Interviewer: The target is a DUF6916 domain-containing protein from Mesorhizobium: MISVTDFDRAVGQTFIVETNGKMVALELSAVKHIANSPREDGGFSLLFKGPREMLLPQATYRFVGSELAHDIFIVPVSQDATSYSYEAVFN

The starting nanobody, numbered sequentially along its chain, is: EVQVVESGGGLVQPGGSLRLSCAASGFPSGYRILAFGWYRQAPGNQHERVAIIFSDGSTHYPDSVKGRFTISRDNAKNTGYLQMNSLKSEDTAVYYCATIGTKGSRGGFSYWGQGTQVTVSS

Designer: All structures and binding effects here are model predictions, and experiments might show otherwise.

Interviewer: The first trial is S110Q, in the binder's CDR3. The serine rests against target M23 and hydrogen-bonds to its backbone through both backbone and side chain. How would glutamine change the interaction?

Designer: It is predicted to weaken it greatly, leaving no reliable placement for the binder. The longer side chain may not fit serine's close pairing with M23 in this arrangement.

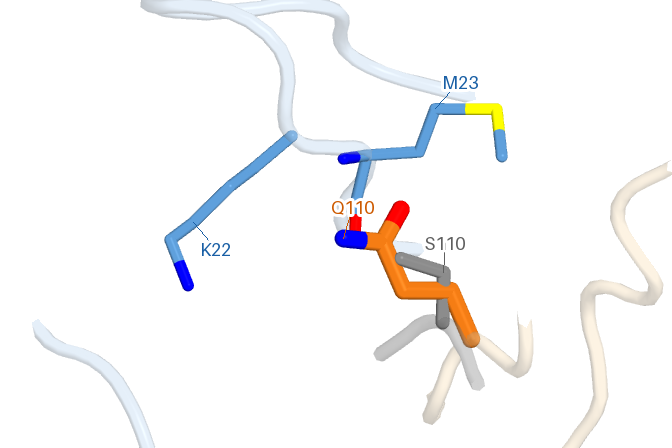
S110Q beside target K22 and M23, with the old side chain gray, the new one orange and target residues blue. In every panel, a dashed line is a polar contact in that particular model; only those that persist from model to model count as bonds in the text.

Interviewer: Next is F54L+H60K+G108S+F109P. In CDR2, F54 contacts target T14, I16, G65 and S66, while H60 contacts V64, G65 and S66. In CDR3, G108 pairs backbones with target A25, and F109 meets P51 and E53. Is binding worse or better?

Designer: Far worse, by prediction. No dependable complex emerges, and no single substitution can be blamed.

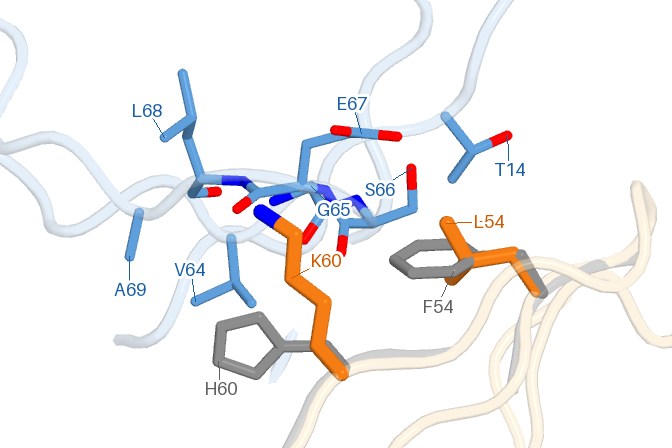
F54L and H60K laid onto the earlier pose, near target T14 and V64 through A69.

Interviewer: Binder L34, in CDR1, grazes target A25. G107 brushes target A25, K49, G50 and P51, beside G108's backbone bond. L34Y+G107W+G108L: keep or toss?

Designer: Toss; predicted binding falls sharply, and the placement is uncertain. Replacing two glycines with bulky residues may crowd CDR3 or restrict its bend.

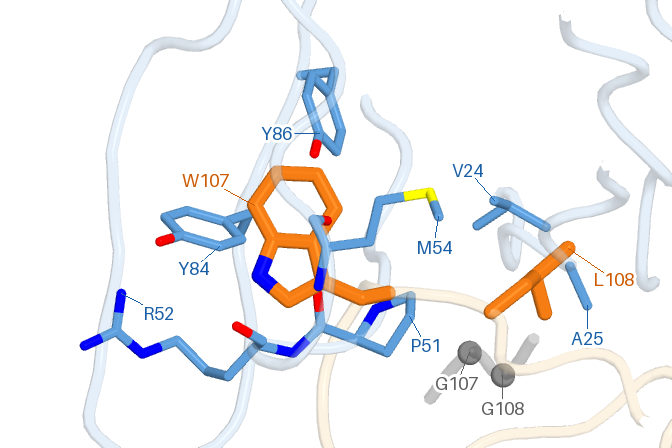
G108L and G107W laid onto the earlier pose, near target V24, A25, P51 and M54.

Interviewer: Besides L34's light contact, CDR3's I100 lies against target I16, M23 and A25, while T102 has no steady partner. Does L34F+I100V+T102L improve or worsen binding?

Designer: It improves predicted binding, replacing the starting design as the incumbent. F34 covers target T14 and I16, V100 retains I16 and M23, and L102 reaches T14. Broader nonpolar coverage of these strands probably helps, though the credit belongs to the set.

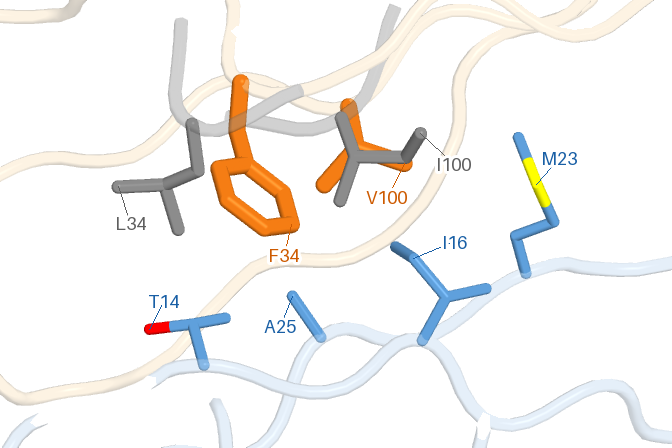
I100V and L34F with target T14, I16, M23 and A25.

Interviewer: How would G108S alone change things, given the glycine's backbone bond to target A25?

Designer: It would weaken modelled binding. That bond survives, but binder R106 loses target T82, and framework W112 loses target K22. Perhaps the loop favors a shape that glycine adopts more easily.

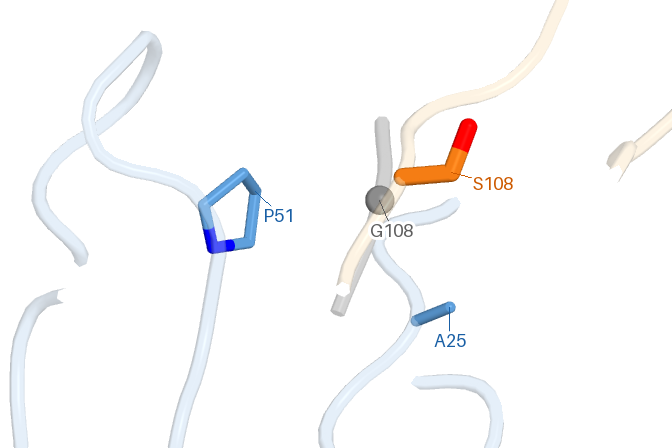
G108S with target A25 and P51.

Interviewer: Is binding worse or better with G108F, at that same partner of target A25?

Designer: Worse, in the prediction. The phenylalanine only skims target A25 and E53, the backbone bond disappears, and binder L102 loses target T14. The ring seems to disturb the pairing while offering little in return.

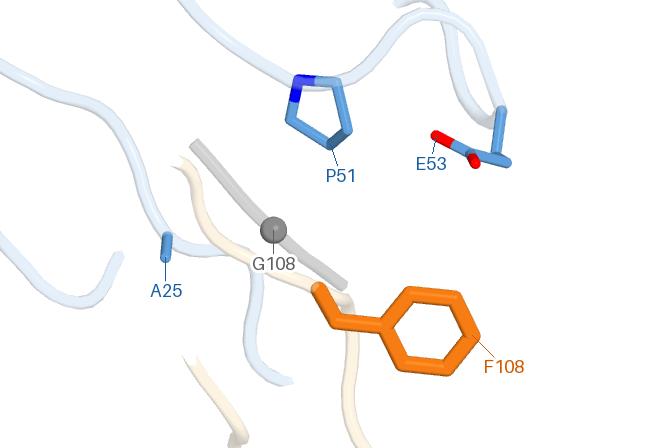
G108F with target A25, P51 and E53.

Interviewer: In CDR3, L102 leans on target T14. L102I: keep or toss?

Designer: Keep; predicted binding improves, making this the incumbent. I102 only grazes target T14 and A25, while binder F109 gains target M54. The local contacts don't explain the gain, though isoleucine's branching near the backbone might steady the loop.

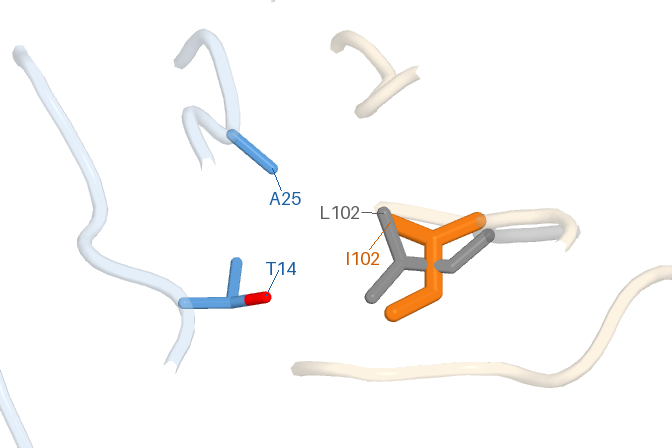
L102I with target T14 and A25.

Interviewer: Binder S110 still hydrogen-bonds to target M23. Can you tell me whether S110Q improves or worsens binding on this incumbent?

Designer: It worsens predicted binding severely, again without a trustworthy placement. The substitutions kept so far apparently don't accommodate glutamine.

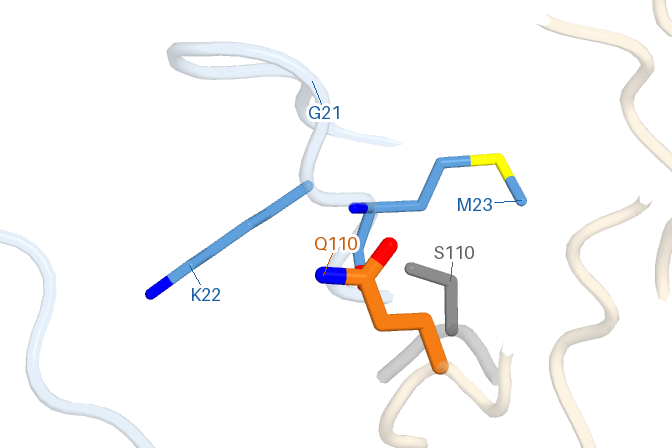
S110Q with target G21, K22 and M23.

Interviewer: In CDR2, H60 touches target V64 and hydrogen-bonds to the backbone of G65 and S66. How would H60D change the interaction?

Designer: It is expected to weaken it. The aspartate finds no stable partner, probably because it is too short to replace histidine's contacts in this pose.

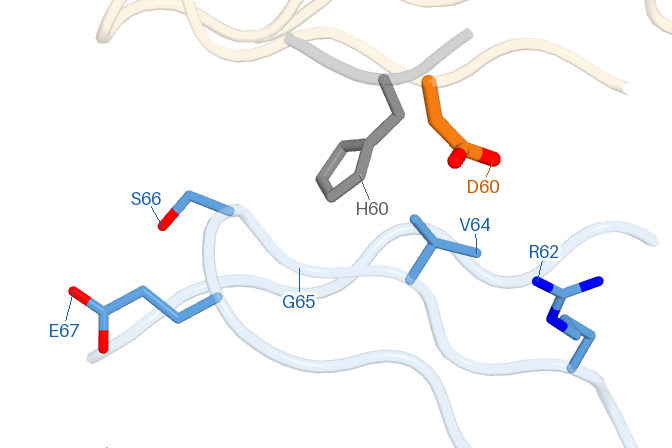
H60D with target R62 and V64 through E67.

Interviewer: Is binding worse or better with S110E, replacing the serine bonded to target M23?

Designer: Much worse, the model predicts, with no clear bound arrangement. Glutamate has glutamine's length and adds a charge, and its side chain cannot donate a hydrogen bond as serine's can. Any of these could matter.

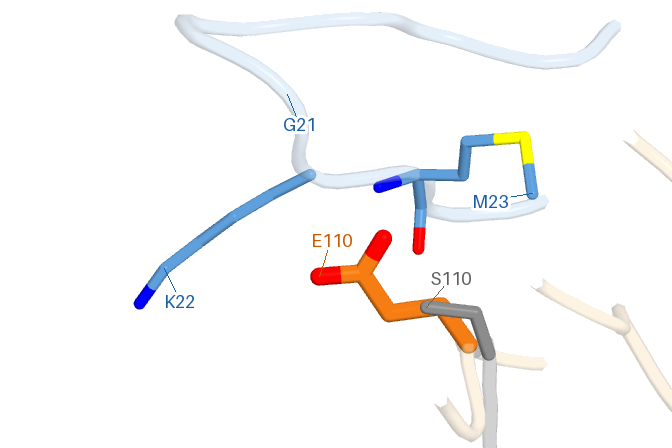
S110E with target G21, K22 and M23.

Interviewer: Binder H60 contacts target V64 through S66, V100 meets I16 and M23, I102 brushes T14 and A25, and G108 bonds to A25. H60S+V100L+I102L+G108Y: keep or toss?

Designer: Toss; computed binding is far poorer, and the binder has no settled position. The set reverses the helpful L102I and puts another ring at 108, but the individual costs are unknown.

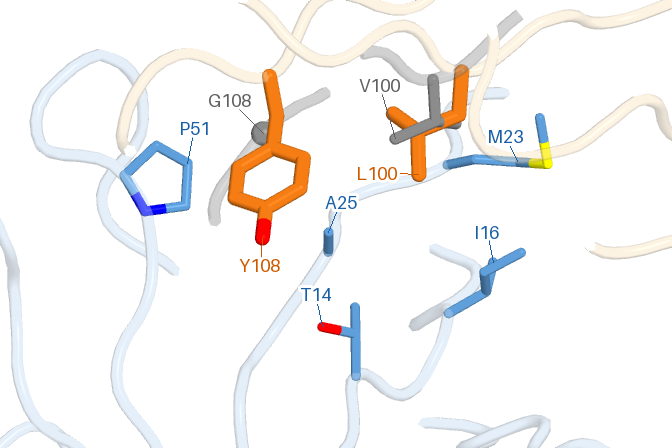
V100L and G108Y with target T14, I16, M23, A25 and P51.

Interviewer: Binder F34 covers target T14 and I16, S105 hydrogen-bonds to E27, F109 meets P51, E53 and M54, and S110 pairs with M23. Does F34Q+S105I+F109H+S110E improve or worsen binding?

Designer: It worsens predicted binding greatly, and no new contacts can be trusted. S110E was already very damaging alone, so this says little about the other three.

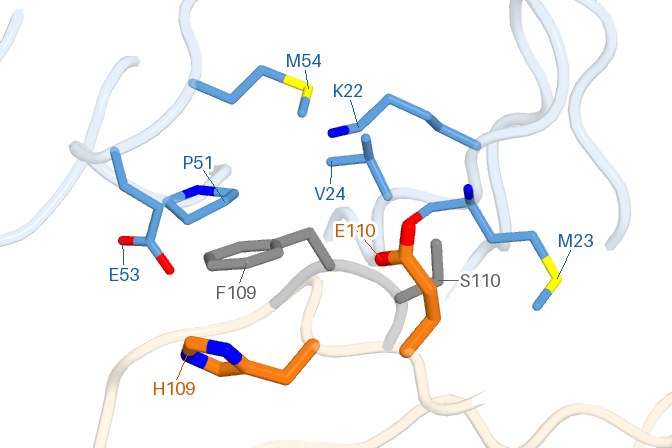
F109H and S110E with target K22, M23, P51, E53 and M54.

Interviewer: With I102 in place, how would G108S affect binding? The glycine still pairs with target A25.

Designer: It would weaken it, by prediction. The backbone bond persists and contacts appear elsewhere, including binder A35 with target I16, but neighboring F109 loses target P51. Again, serine may subtly reshape the loop.

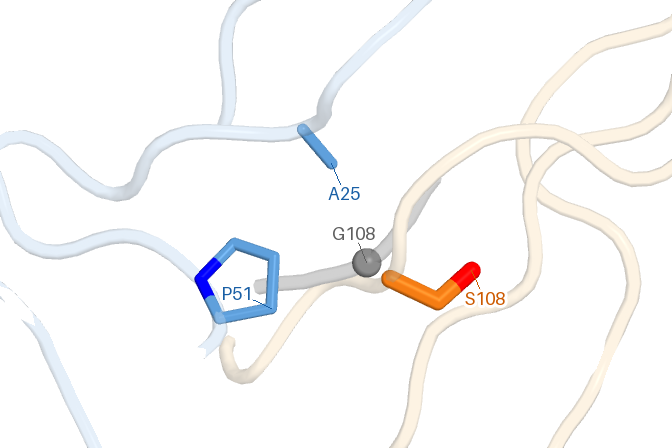
G108S beside target A25 and P51.

Interviewer: In CDR2, F54 now lies across target I16, V64, G65 and S66. Is binding worse or better with F54L?

Designer: Better in the model, so this becomes the incumbent. Leucine keeps only target G65, while binder A35 gains target I16 and binder I52 gains target M23. A smaller side chain may let nearby residues settle closer.

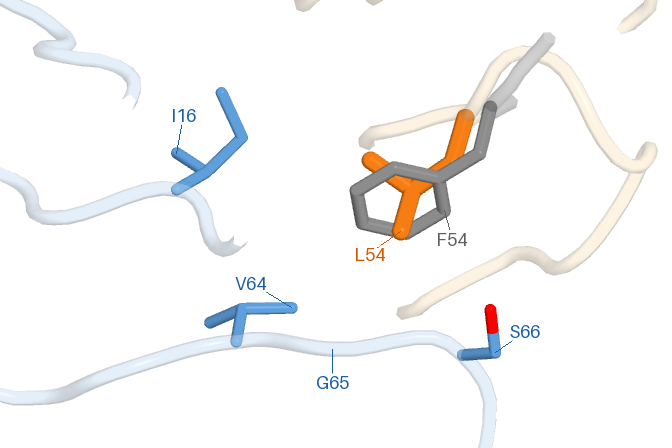
F54L with target I16, V64, G65 and S66.

Interviewer: In CDR1, F34 touches target T14 and I16, and A35 touches I16. In CDR3, F109 meets target P51, E53 and M54, and S110 bonds to M23. F34Y+A35F+F109Y+S110Y: keep or toss?

Designer: Toss; expected binding drops steeply, with no convincing complex. Rings replacing the small A35 and S110 could overfill the interface, though neither is tested alone.

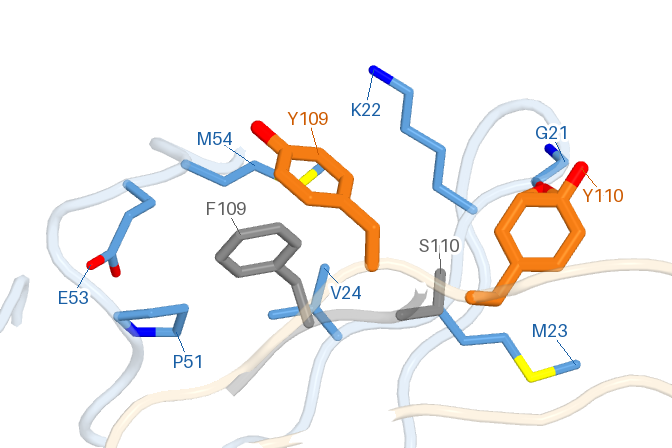
S110Y and F109Y with target G21 through V24, P51, E53 and M54.

Interviewer: Binder I52 touches target M23, L54 touches G65, H60 contacts V64 and G65, and G107 skims A25 and P51. Does I52Y+L54M+H60S+G107M improve or worsen binding?

Designer: It worsens it considerably in the prediction, leaving the pose unresolved. Extra bulk at 52 or 107 and the loss of histidine's contacts are plausible causes that can't be separated.

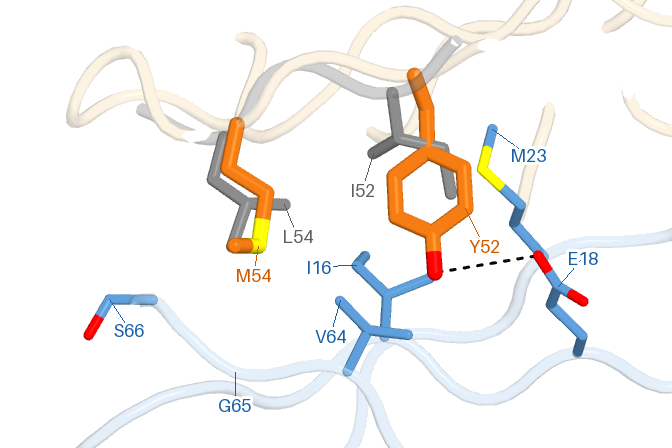
I52Y and L54M with target I16, E18, M23 and V64 through S66.

Interviewer: Binder H60 contacts target V64 and G65, S105 hydrogen-bonds to E27, G107 grazes A25 and P51, and S110 pairs with M23. How would H60D+S105K+G107P+S110Q change the interaction?

Designer: It is predicted to strengthen it, giving a new incumbent with a shifted pose. D60 forms a salt bridge with target R62 and touches V64 and A69. K105 forms one with target E27 and hydrogen-bonds to G12's backbone. P107 rests on target P51, and Q110 hydrogen-bonds to the backbones of target G21 and M23.

H60D and S110Q each lost alone on earlier incumbents. The shift may bring aspartate within reach of a positive partner and give glutamine room, but which substitution causes it is unknown.

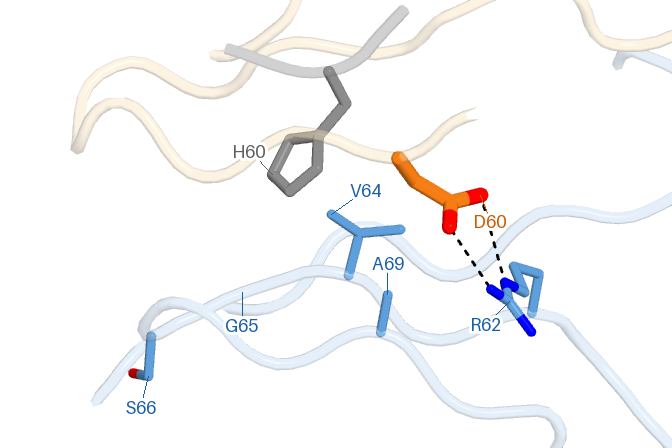
H60D with target R62, V64, G65, S66 and A69.

Interviewer: Which design is best overall?

Designer: That incumbent, predicted to bind far better than the start. It carries L34F+F54L+H60D+I100V+T102I+S105K+G107P+S110Q: EVQVVESGGGLVQPGGSLRLSCAASGFPSGYRIFAFGWYRQAPGNQHERVAIILSDGSTDYPDSVKGRFTISRDNAKNTGYLQMNSLKSEDTAVYYCATVGIKGKRPGFQYWGQGTQVTVSS

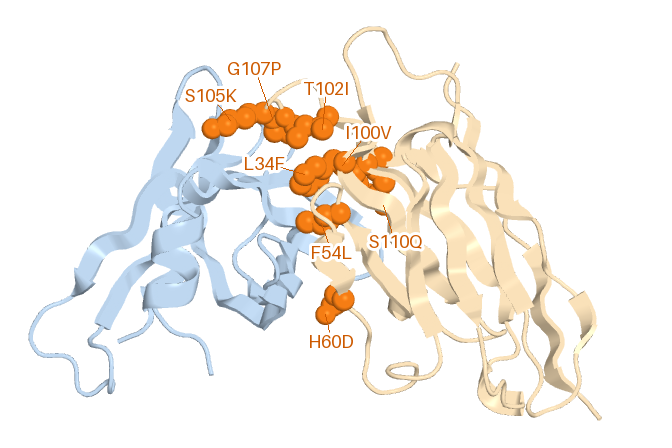
The final complex, with the target pale blue, the binder pale orange and side chains that differ from the start as orange spheres.

Interviewer: What does this target want from a binder?

Designer: The predictions favor nonpolar coverage of the target's strand residues T14, I16, M23 and V64. The binder supplies a ring at 34, a small alanine at 35, and aliphatic side chains at 52, 54 and 100, with L54 reaching target I16 and V64 in the final pose. As single substitutions, leucine beats phenylalanine at 54, and isoleucine beats leucine at 102.

Around that patch, they favor complementary charges: binder R49 with target E18, D60 with target R62, and K105 with target E27. Framework Y39 also hydrogen-bonds to target E18, and P107 meets target P51. Polar side chains engage the target's backbone, with binder D56 and S58 near target S66, and Q110 at target G21 and M23.

The predictions argue for keeping glycine at 108 and against sets that load small positions such as 35, 107 and 110 with bulky nonpolar or aromatic side chains. They also disfavor glutamate at 110. D60 and Q110 are favored only alongside K105 and P107 in the shifted pose; otherwise, histidine at 60 and serine at 110 fare better.